# Tuning a Minibinder Against the Plexin-A2 IPT/TIG Domain

The target is an IPT/TIG domain of human Plexin-A2: PSVLSLNPIRGPESGGTMVTITGHYLGAGSSVAVYLGNQTCEFYGRSMSEIVCVSPPSSNGLGPVPVSVSVDRAHVDSNLQFEY

The starting design is a 93-residue helical minibinder: SDKEQLRQFKRALRLIARRAAKAIANGGSPYEFFDNDEKGARRLIRWIGRQAKRVGVSKAYKRAVKKAEKKYGKKNPFRILAYVAKSVLKALQ

This is the structural model for those sequences.
């Protein structure tokens, strides 16, 4: 699996932004998890090419946070960031 | 900005409607896109309601939910979600 991009790349500190992560083989395996920094991006759906989740309220205020993705608990390398 | 939030909301509604329609039209279950998670679909319906309130179309949202539940029953959240997304998008255009 791989991740390529994130849309949108920013959203309000209060959360609630529906974020689309685009990549390859994201539908493989039985589970996925997305994190914006240390917080879970609430999962809503996926295909082989995308994951959709909703941003939580930021626990660390404004600023960029790393986007972490795992498929079946295996980390997918990413340099993506989401900016609160 | 209010304009950016409205643009993002319309984008999200188009995505939801397209994904649900594509899964249904291809003979697949809408569950494939939503990972068989009815709770996720219901959360997304509620998310639409919150965004609709922020942009002033809460009445259109409530009417859409009522019509969708009457048409499909309350136990079909993926069809309700698709209906509500399309209806709210229409109200914004």
């Amino acid at each position: 699996p791989s991740v390529l991009s994130l849309n949108p790349i920013r959203g309000p500190e209060s959360g609630g932004t529906m974020v689309t992560i685009t990549g390859h083989y994201l539908g493989a395996g039985s589970s996925v998890a997305v994190y914006l920094g240390n917080q879970t991006c609430e999962f809503y759906g996926r295909s082989m090419s995308e994951i959709v989740c909703v941003s939580p309220p930021s626990s660390n205020g404004l600023g960029p946070v790393p986007v972490s993705v795992s498929v079946d608990r295996a980390h997918v390398d990413s340099n993506l960031q989401f900016e609160y | 900005s209010d304009k950016e939030q409205l643009r993002q909301f319309k984008r999200a509604l188009r995505l939801i409607a397209r994904r649900a329609a594509k899964a249904i039209a291809n003979g697949g279950s809408p569950y494939e896109f939503f990972d068989n998670d009815e709770k996720g679909a219901r959360r997304l319906i509620r998310w639409i309601g919150r965004q609709a309130k922020r942009v002033g179309v809460s009445k259109a949202y409530k009417r859409a939910v009522k019509k969708a539940e009457k048409k499909y029953g309350k136990k079909n959240p993926f069809r309700i979600l698709a209906y509500v997304a399309k209806s709210v998008l229409k109200a914004l255009q």

The site is a face of β-strands bordered by loops. From the binder's first helix, Ala12 and Ile16 rest on target Met18, while Arg19 forms a salt bridge with target Glu50. From the second helix, Leu44 meets target Tyr44, and Trp47 covers target Met18 and Val54. In the loop between the helices, Phe33 pairs its backbone with that of target Arg46.

All structures here are predicted, and every binding outcome is computed from them rather than measured.

## Round 1: Gly40→Ser + Trp47→Ile

After Gly40→Ser + Trp47→Ile, the binder is predicted to bind more loosely. Both positions lie in helix 2, where Gly40 only grazes target Tyr44 but Trp47 supplements its packing with a hydrogen bond to the backbone of target Gly16. Isoleucine's side chain cannot make that bond, a plausible cause, although the variant has no reliable pose to inspect. The starting design remains the current lead.

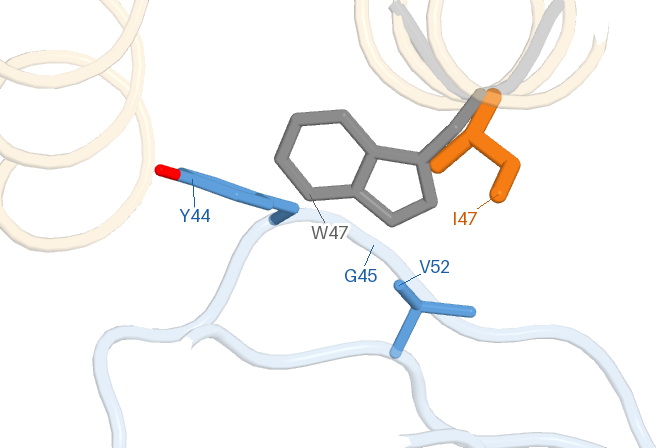
Trp47→Ile near target Tyr44, Gly45 and Val52, with the old binder laid onto the new pose, the old side chain gray, the new one orange and target residues blue. Dashes in these pictures mark polar contacts in a single prediction; some don't hold up in repeat predictions, and the text doesn't count them.

## Round 2: Leu44→Phe + Ile80→Val

For the Leu44→Phe + Ile80→Val variant, predicted binding improves. In helix 2, leucine packs only against target Tyr44, whereas the larger phenyl ring also reaches target Met18 and Val52. Binder Arg43 and Arg54 gain hydrogen bonds to the target backbone at Tyr44 and Ser14, respectively. Position 80, in helix 4, has no stable contact either way, so the ring is the likelier contributor, though it is not tested alone. Both mutations are carried forward.

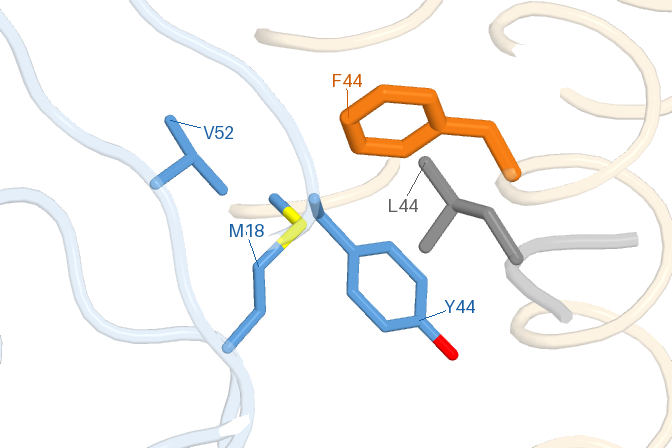
Leu44→Phe beside target Met18, Tyr44 and Val52.

## Round 3: Phe44→Asn + Arg54→Gln

Phe44→Asn + Arg54→Gln is predicted to be strongly unfavorable for binding. A small polar amide replaces the ring on the hydrophobic patch. Farther along helix 2, glutamine shortens a side chain that hydrogen-bonds to the backbone of target Ser14 and Gly15. Either change could explain why the variant cannot be placed with confidence, and neither is kept.

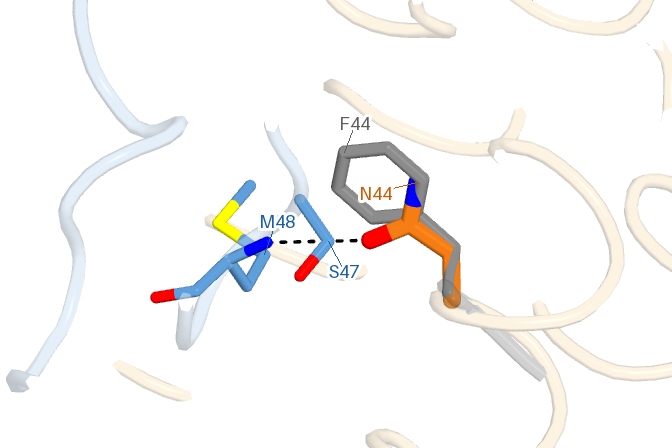
Phe44→Asn near target Ser47 and Met48, with the old binder superimposed on the new pose.

## Round 4: Ala12→Ser

Our model suggests that Ala12→Ser enhances recognition of the target. This helix 1 alanine packs against target Met18, while the more polar serine only brushes it. The contacts do not explain the gain, but Ser12 joins the current lead.

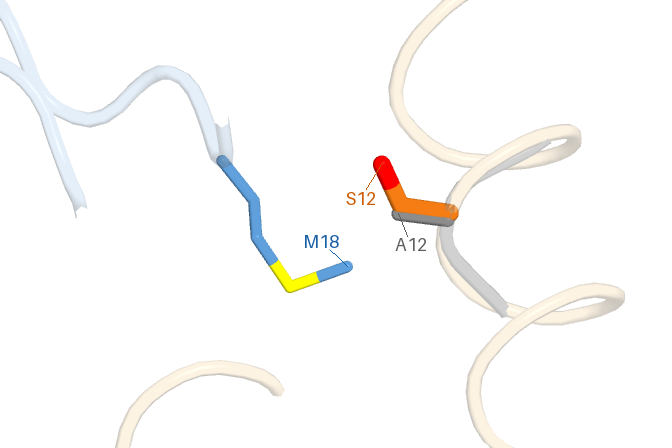
Ala12→Ser beside target Met18.

## Round 5: Phe44→Leu + Gln51→Asn

After Phe44→Leu + Gln51→Asn, the binder is expected to bind far more loosely. Leucine gives up the ring spanning target Met18, Tyr44 and Val52. Also in helix 2, asparagine may be too short to keep Gln51's hydrogen bond to the backbone of target Gly16. No dependable pose emerges, and the pair is discarded.

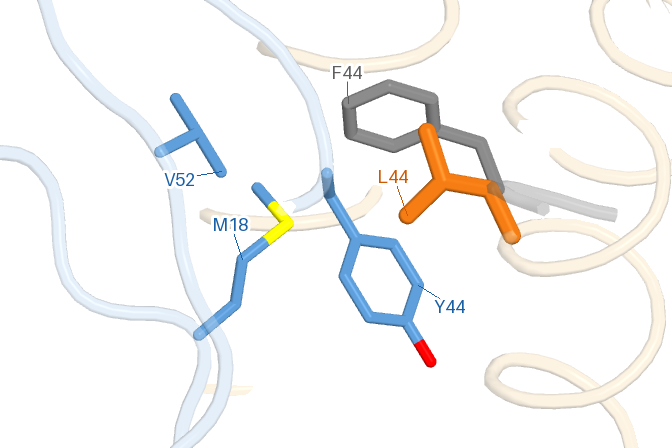
Phe44→Leu with target Met18, Tyr44 and Val52.

## Round 6: Gln5→Asn + Gln93→Asn

For the Gln5→Asn + Gln93→Asn variant, computed binding deteriorates. Shortening residue 5 in helix 1 nearly removes its contact with target Pro12, while terminal residue 93 has no lasting contact in either form. Binder Gln8 leaves target Pro8, and binder Trp47 and Gln51 lose their hydrogen bonds to target Gly16. New contacts, including one from binder Gln8 to target Thr17, apparently do not compensate. The current lead stands.

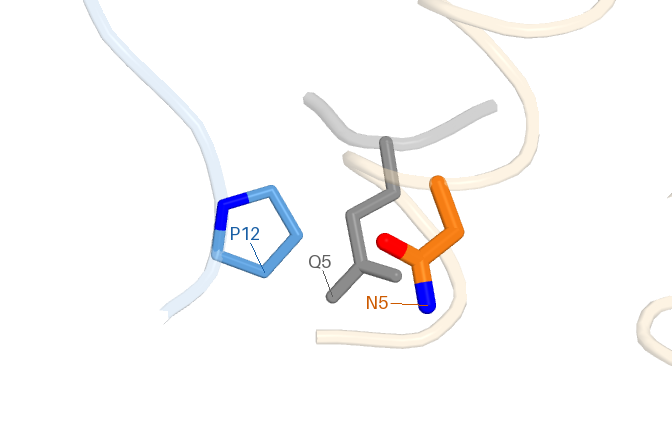
Gln5→Asn beside target Pro12.

## Round 7: Glu32→Ile + Phe44→Val

Glu32→Ile + Phe44→Val is unfavorable for modelled binding. Loop residue 32 touches the target only lightly before and after. Valine keeps contact with target Met18 and Tyr44 but misses Val52, and binder Gln51 loses its bond to target Gly16. Incomplete coverage of the patch may contribute, and both mutations are dropped.

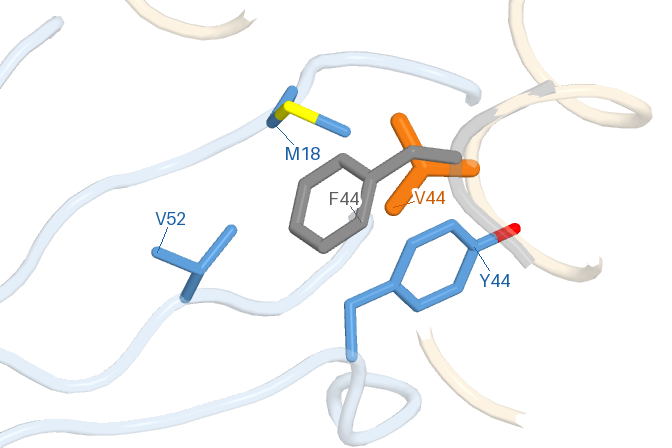
Phe44→Val with target Met18, Tyr44 and Val52.

## Round 8: Trp47→Ile

Our model suggests that Trp47→Ile greatly hinders recognition of the target. The indole lies across target Met18, Tyr44 and Val54 and donates a hydrogen bond to the backbone of target Gly16. Isoleucine offers neither the broad surface nor the donor, and it yields no convincing pose. Here the mutation is isolated, so the loss belongs to position 47. Tryptophan stays.

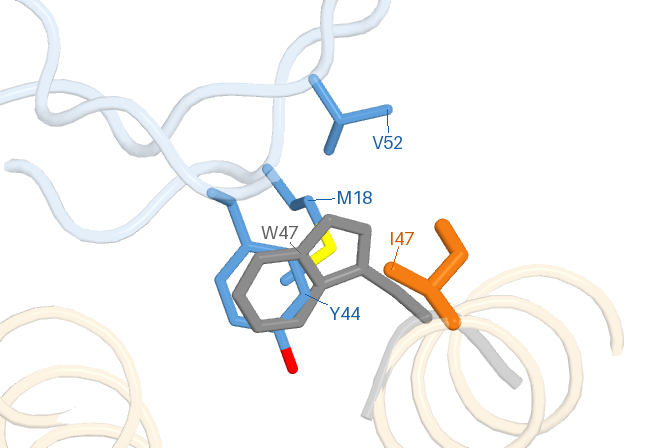
Trp47→Ile near target Met18, Tyr44 and Val52, with the old binder overlaid on the new pose.

## Round 9: Pro30→Asp + Phe78→Tyr

After Pro30→Asp + Phe78→Tyr, the binder is predicted to bind more tightly. Loop residue Pro30 has no consistent target contact, whereas aspartate just reaches target Arg46 and Ser47. Residue 78, in helix 4, engages the target in neither form. Such light contact explains little, although replacing proline may free the loop, and a negative charge may suit the nearby arginine. Both mutations enter the current lead.

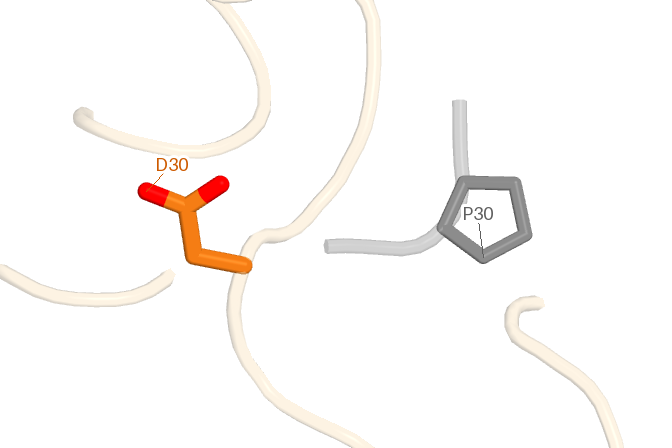
Pro30→Asp, with the old binder laid onto the new pose and no target residue close enough to draw.

## Round 10: Glu32→Gln + Phe44→Ile

For the Glu32→Gln + Phe44→Ile variant, predicted binding weakens. In the current lead, Glu32 now engages target Arg46 through packing, a salt bridge and a backbone hydrogen bond. Neutral glutamine keeps only the backbone bond. Isoleucine, meanwhile, retains target Met18 but loses Tyr44 and Val52. Either loss could outweigh gains such as a salt bridge from binder Arg18 to target Glu50. The pair is set aside.

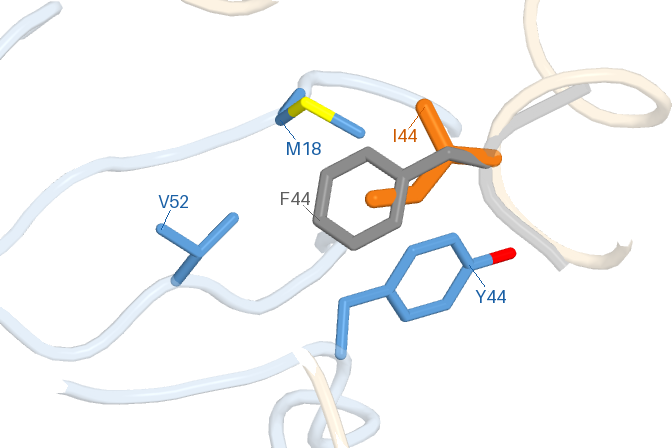
Phe44→Ile with target Met18, Tyr44 and Val52.

## Round 11: Tyr31→Glu + Glu32→Ala

Tyr31→Glu + Glu32→Ala is computed to be unfavorable for binding. The loop's Tyr31 lies over target Gly45, Arg46, Ser47 and Val52, and glutamate holds none of them. Ala32 only skims target Arg46, without the salt bridge or backbone bond. An acid moved one position along thus seems unable to replace the original arrangement, which is retained.

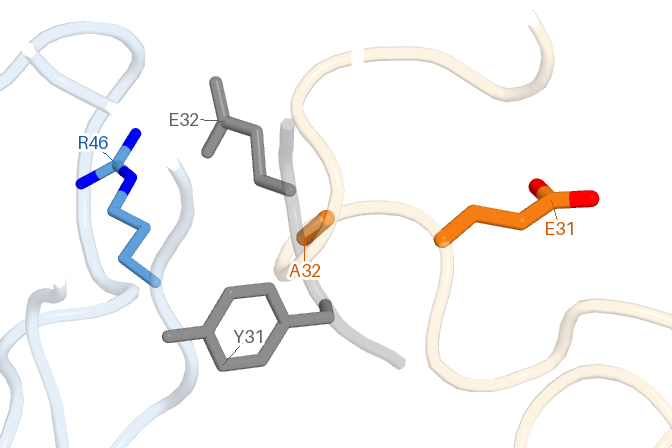
Tyr31→Glu + Glu32→Ala near target Arg46, with the old binder superimposed on the new pose.

## Round 12: Arg54→Lys

Our model suggests that Arg54→Lys has little effect on recognition of the target. Lysine preserves the positive charge and the hydrogen bond to the backbone of target Gly15, but loses the bond to target Ser14. That bond may be dispensable, or offset by a new one from binder Arg11 to the backbone of target Asn7. The current lead keeps arginine.

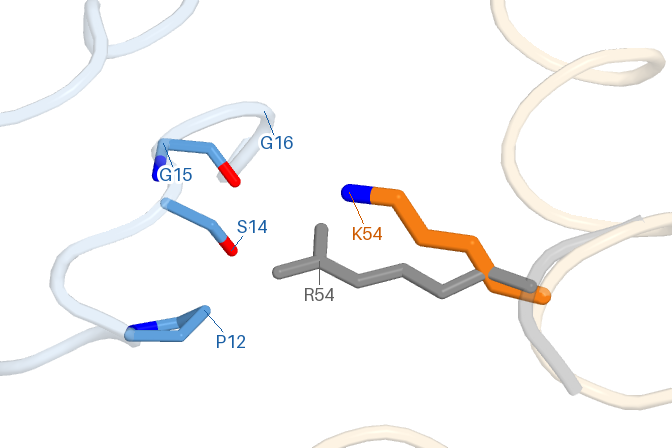
Arg54→Lys beside target Pro12, Ser14, Gly15 and Gly16.

## Round 13: Phe34→Ile + Arg50→Val

After Phe34→Ile + Arg50→Val, the binder probably binds more loosely, though this prediction is uncertain. Loop residue 34 moves from grazing target Phe43 and Tyr44 to packing against target Gly27, Ser47 and Met48, with a backbone bond to target Arg46. In helix 2, valine forfeits Arg50's hydrogen bond to target Tyr44, and binder Arg54 releases target Ser14. The rearranged loop may not repay these losses, and neither mutation is kept.

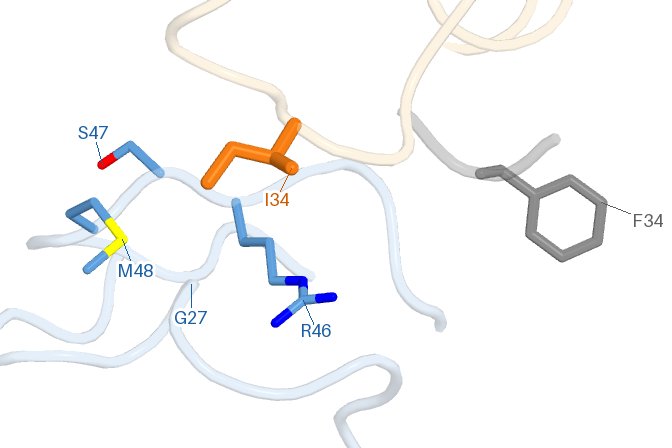
Phe34→Ile near target Gly27, Arg46, Ser47 and Met48, with the old binder overlaid on the new pose.

## Round 14: Trp47→Tyr

For the Trp47→Tyr variant, predicted binding is essentially unchanged. Like tryptophan, tyrosine covers target Met18, Tyr44 and Val54 and hydrogen-bonds to the backbone of target Gly16. The contrast with isoleucine suggests that this position needs an aromatic ring, perhaps one bearing a hydrogen-bond donor. Trp47 remains in the current lead.

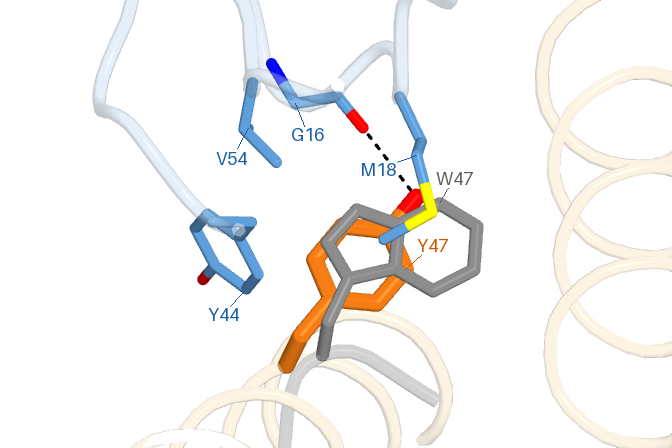
Trp47→Tyr with target Gly16, Met18, Tyr44 and Val54.

## Round 15: Arg19→Ala + Phe44→Leu

Arg19→Ala + Phe44→Leu is expected to be highly unfavorable for binding. Alanine cannot form helix 1's salt bridge to target Glu50, leucine removes the ring from the central patch, and no trustworthy pose results. Because the starting design docks with Leu44, the lost charge may well share responsibility. The current lead is unchanged.

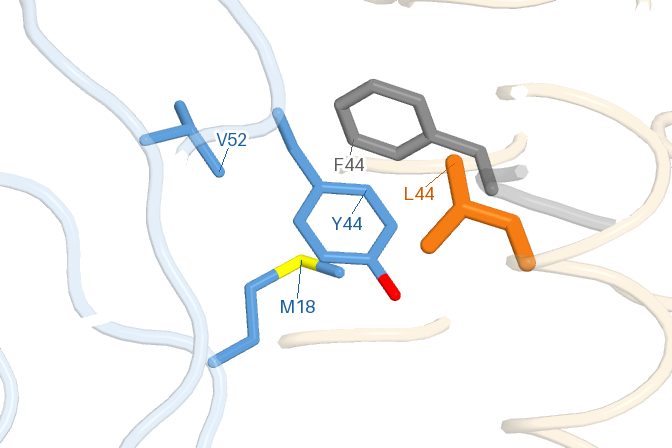
Phe44→Leu beside target Met18, Tyr44 and Val52.

## Round 16: Phe33→Ala + Phe34→Val

Our model suggests that Phe33→Ala + Phe34→Val severely hinders recognition of the target. In the current lead, both loop rings make only glancing contact around target Phe43 and Tyr44, yet without them the binder cannot be reliably placed. Direct contacts do not account for so large an effect, and the rings may instead support the loop's shape. Both phenylalanines stay.

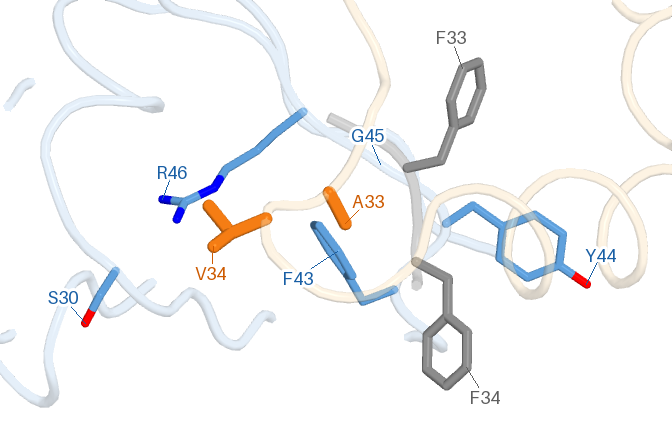
Phe33→Ala + Phe34→Val with target Ser30, Phe43, Tyr44, Gly45 and Arg46.

## What the target asks of a binder

The best design is the lead from round 9, carrying Ala12→Ser + Pro30→Asp + Leu44→Phe + Phe78→Tyr + Ile80→Val. It is predicted to bind far better than the starting design, with moderate confidence in its modelled interface.

Its sequence is: SDKEQLRQFKRSLRLIARRAAKAIANGGSDYEFFDNDEKGARRFIRWIGRQAKRVGVSKAYKRAVKKAEKKYGKKNPYRVLAYVAKSVLKALQ

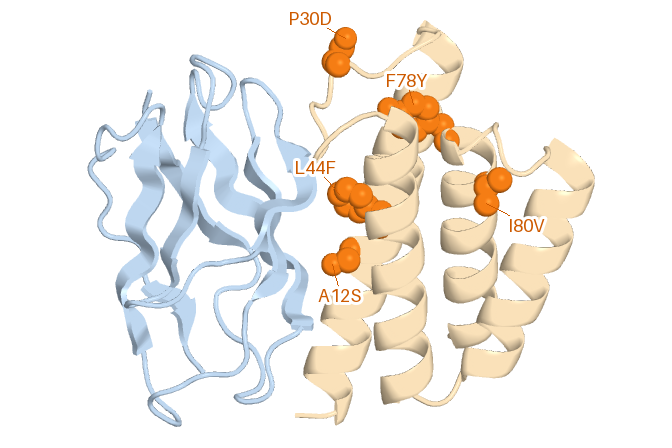
The whole final complex, with the target pale blue, the binder pale orange and side chains that differ from the start shown as orange spheres.

The predictions favor aromatic coverage of the patch formed by target Met18, Tyr44, Val52 and Val54. Binder position 47 accepts tryptophan or tyrosine, each of which also hydrogen-bonds to target Gly16. Phenylalanine appears to suit binder position 44 best: every replacement fares worse, although each comes with a second mutation.

Around this center, the favored design pairs binder Arg19 with target Glu50, binder Arg43 with target Glu42, and binder Glu32 with target Arg46, against which the binder's Tyr31 ring also rests. Long polar side chains at binder positions 50, 51 and 54 reach target Tyr44 and the Ser14–Gly16 segment, with lysine an acceptable substitute at 54. Serine is preferred to alanine at binder position 12, for reasons the contacts leave open.

The predictions argue against isoleucine at binder position 47 and, on the evidence of paired mutations, against smaller side chains at 44, removing the charges at 19 and 32, or stripping the loop of its rings at 31, 33 and 34.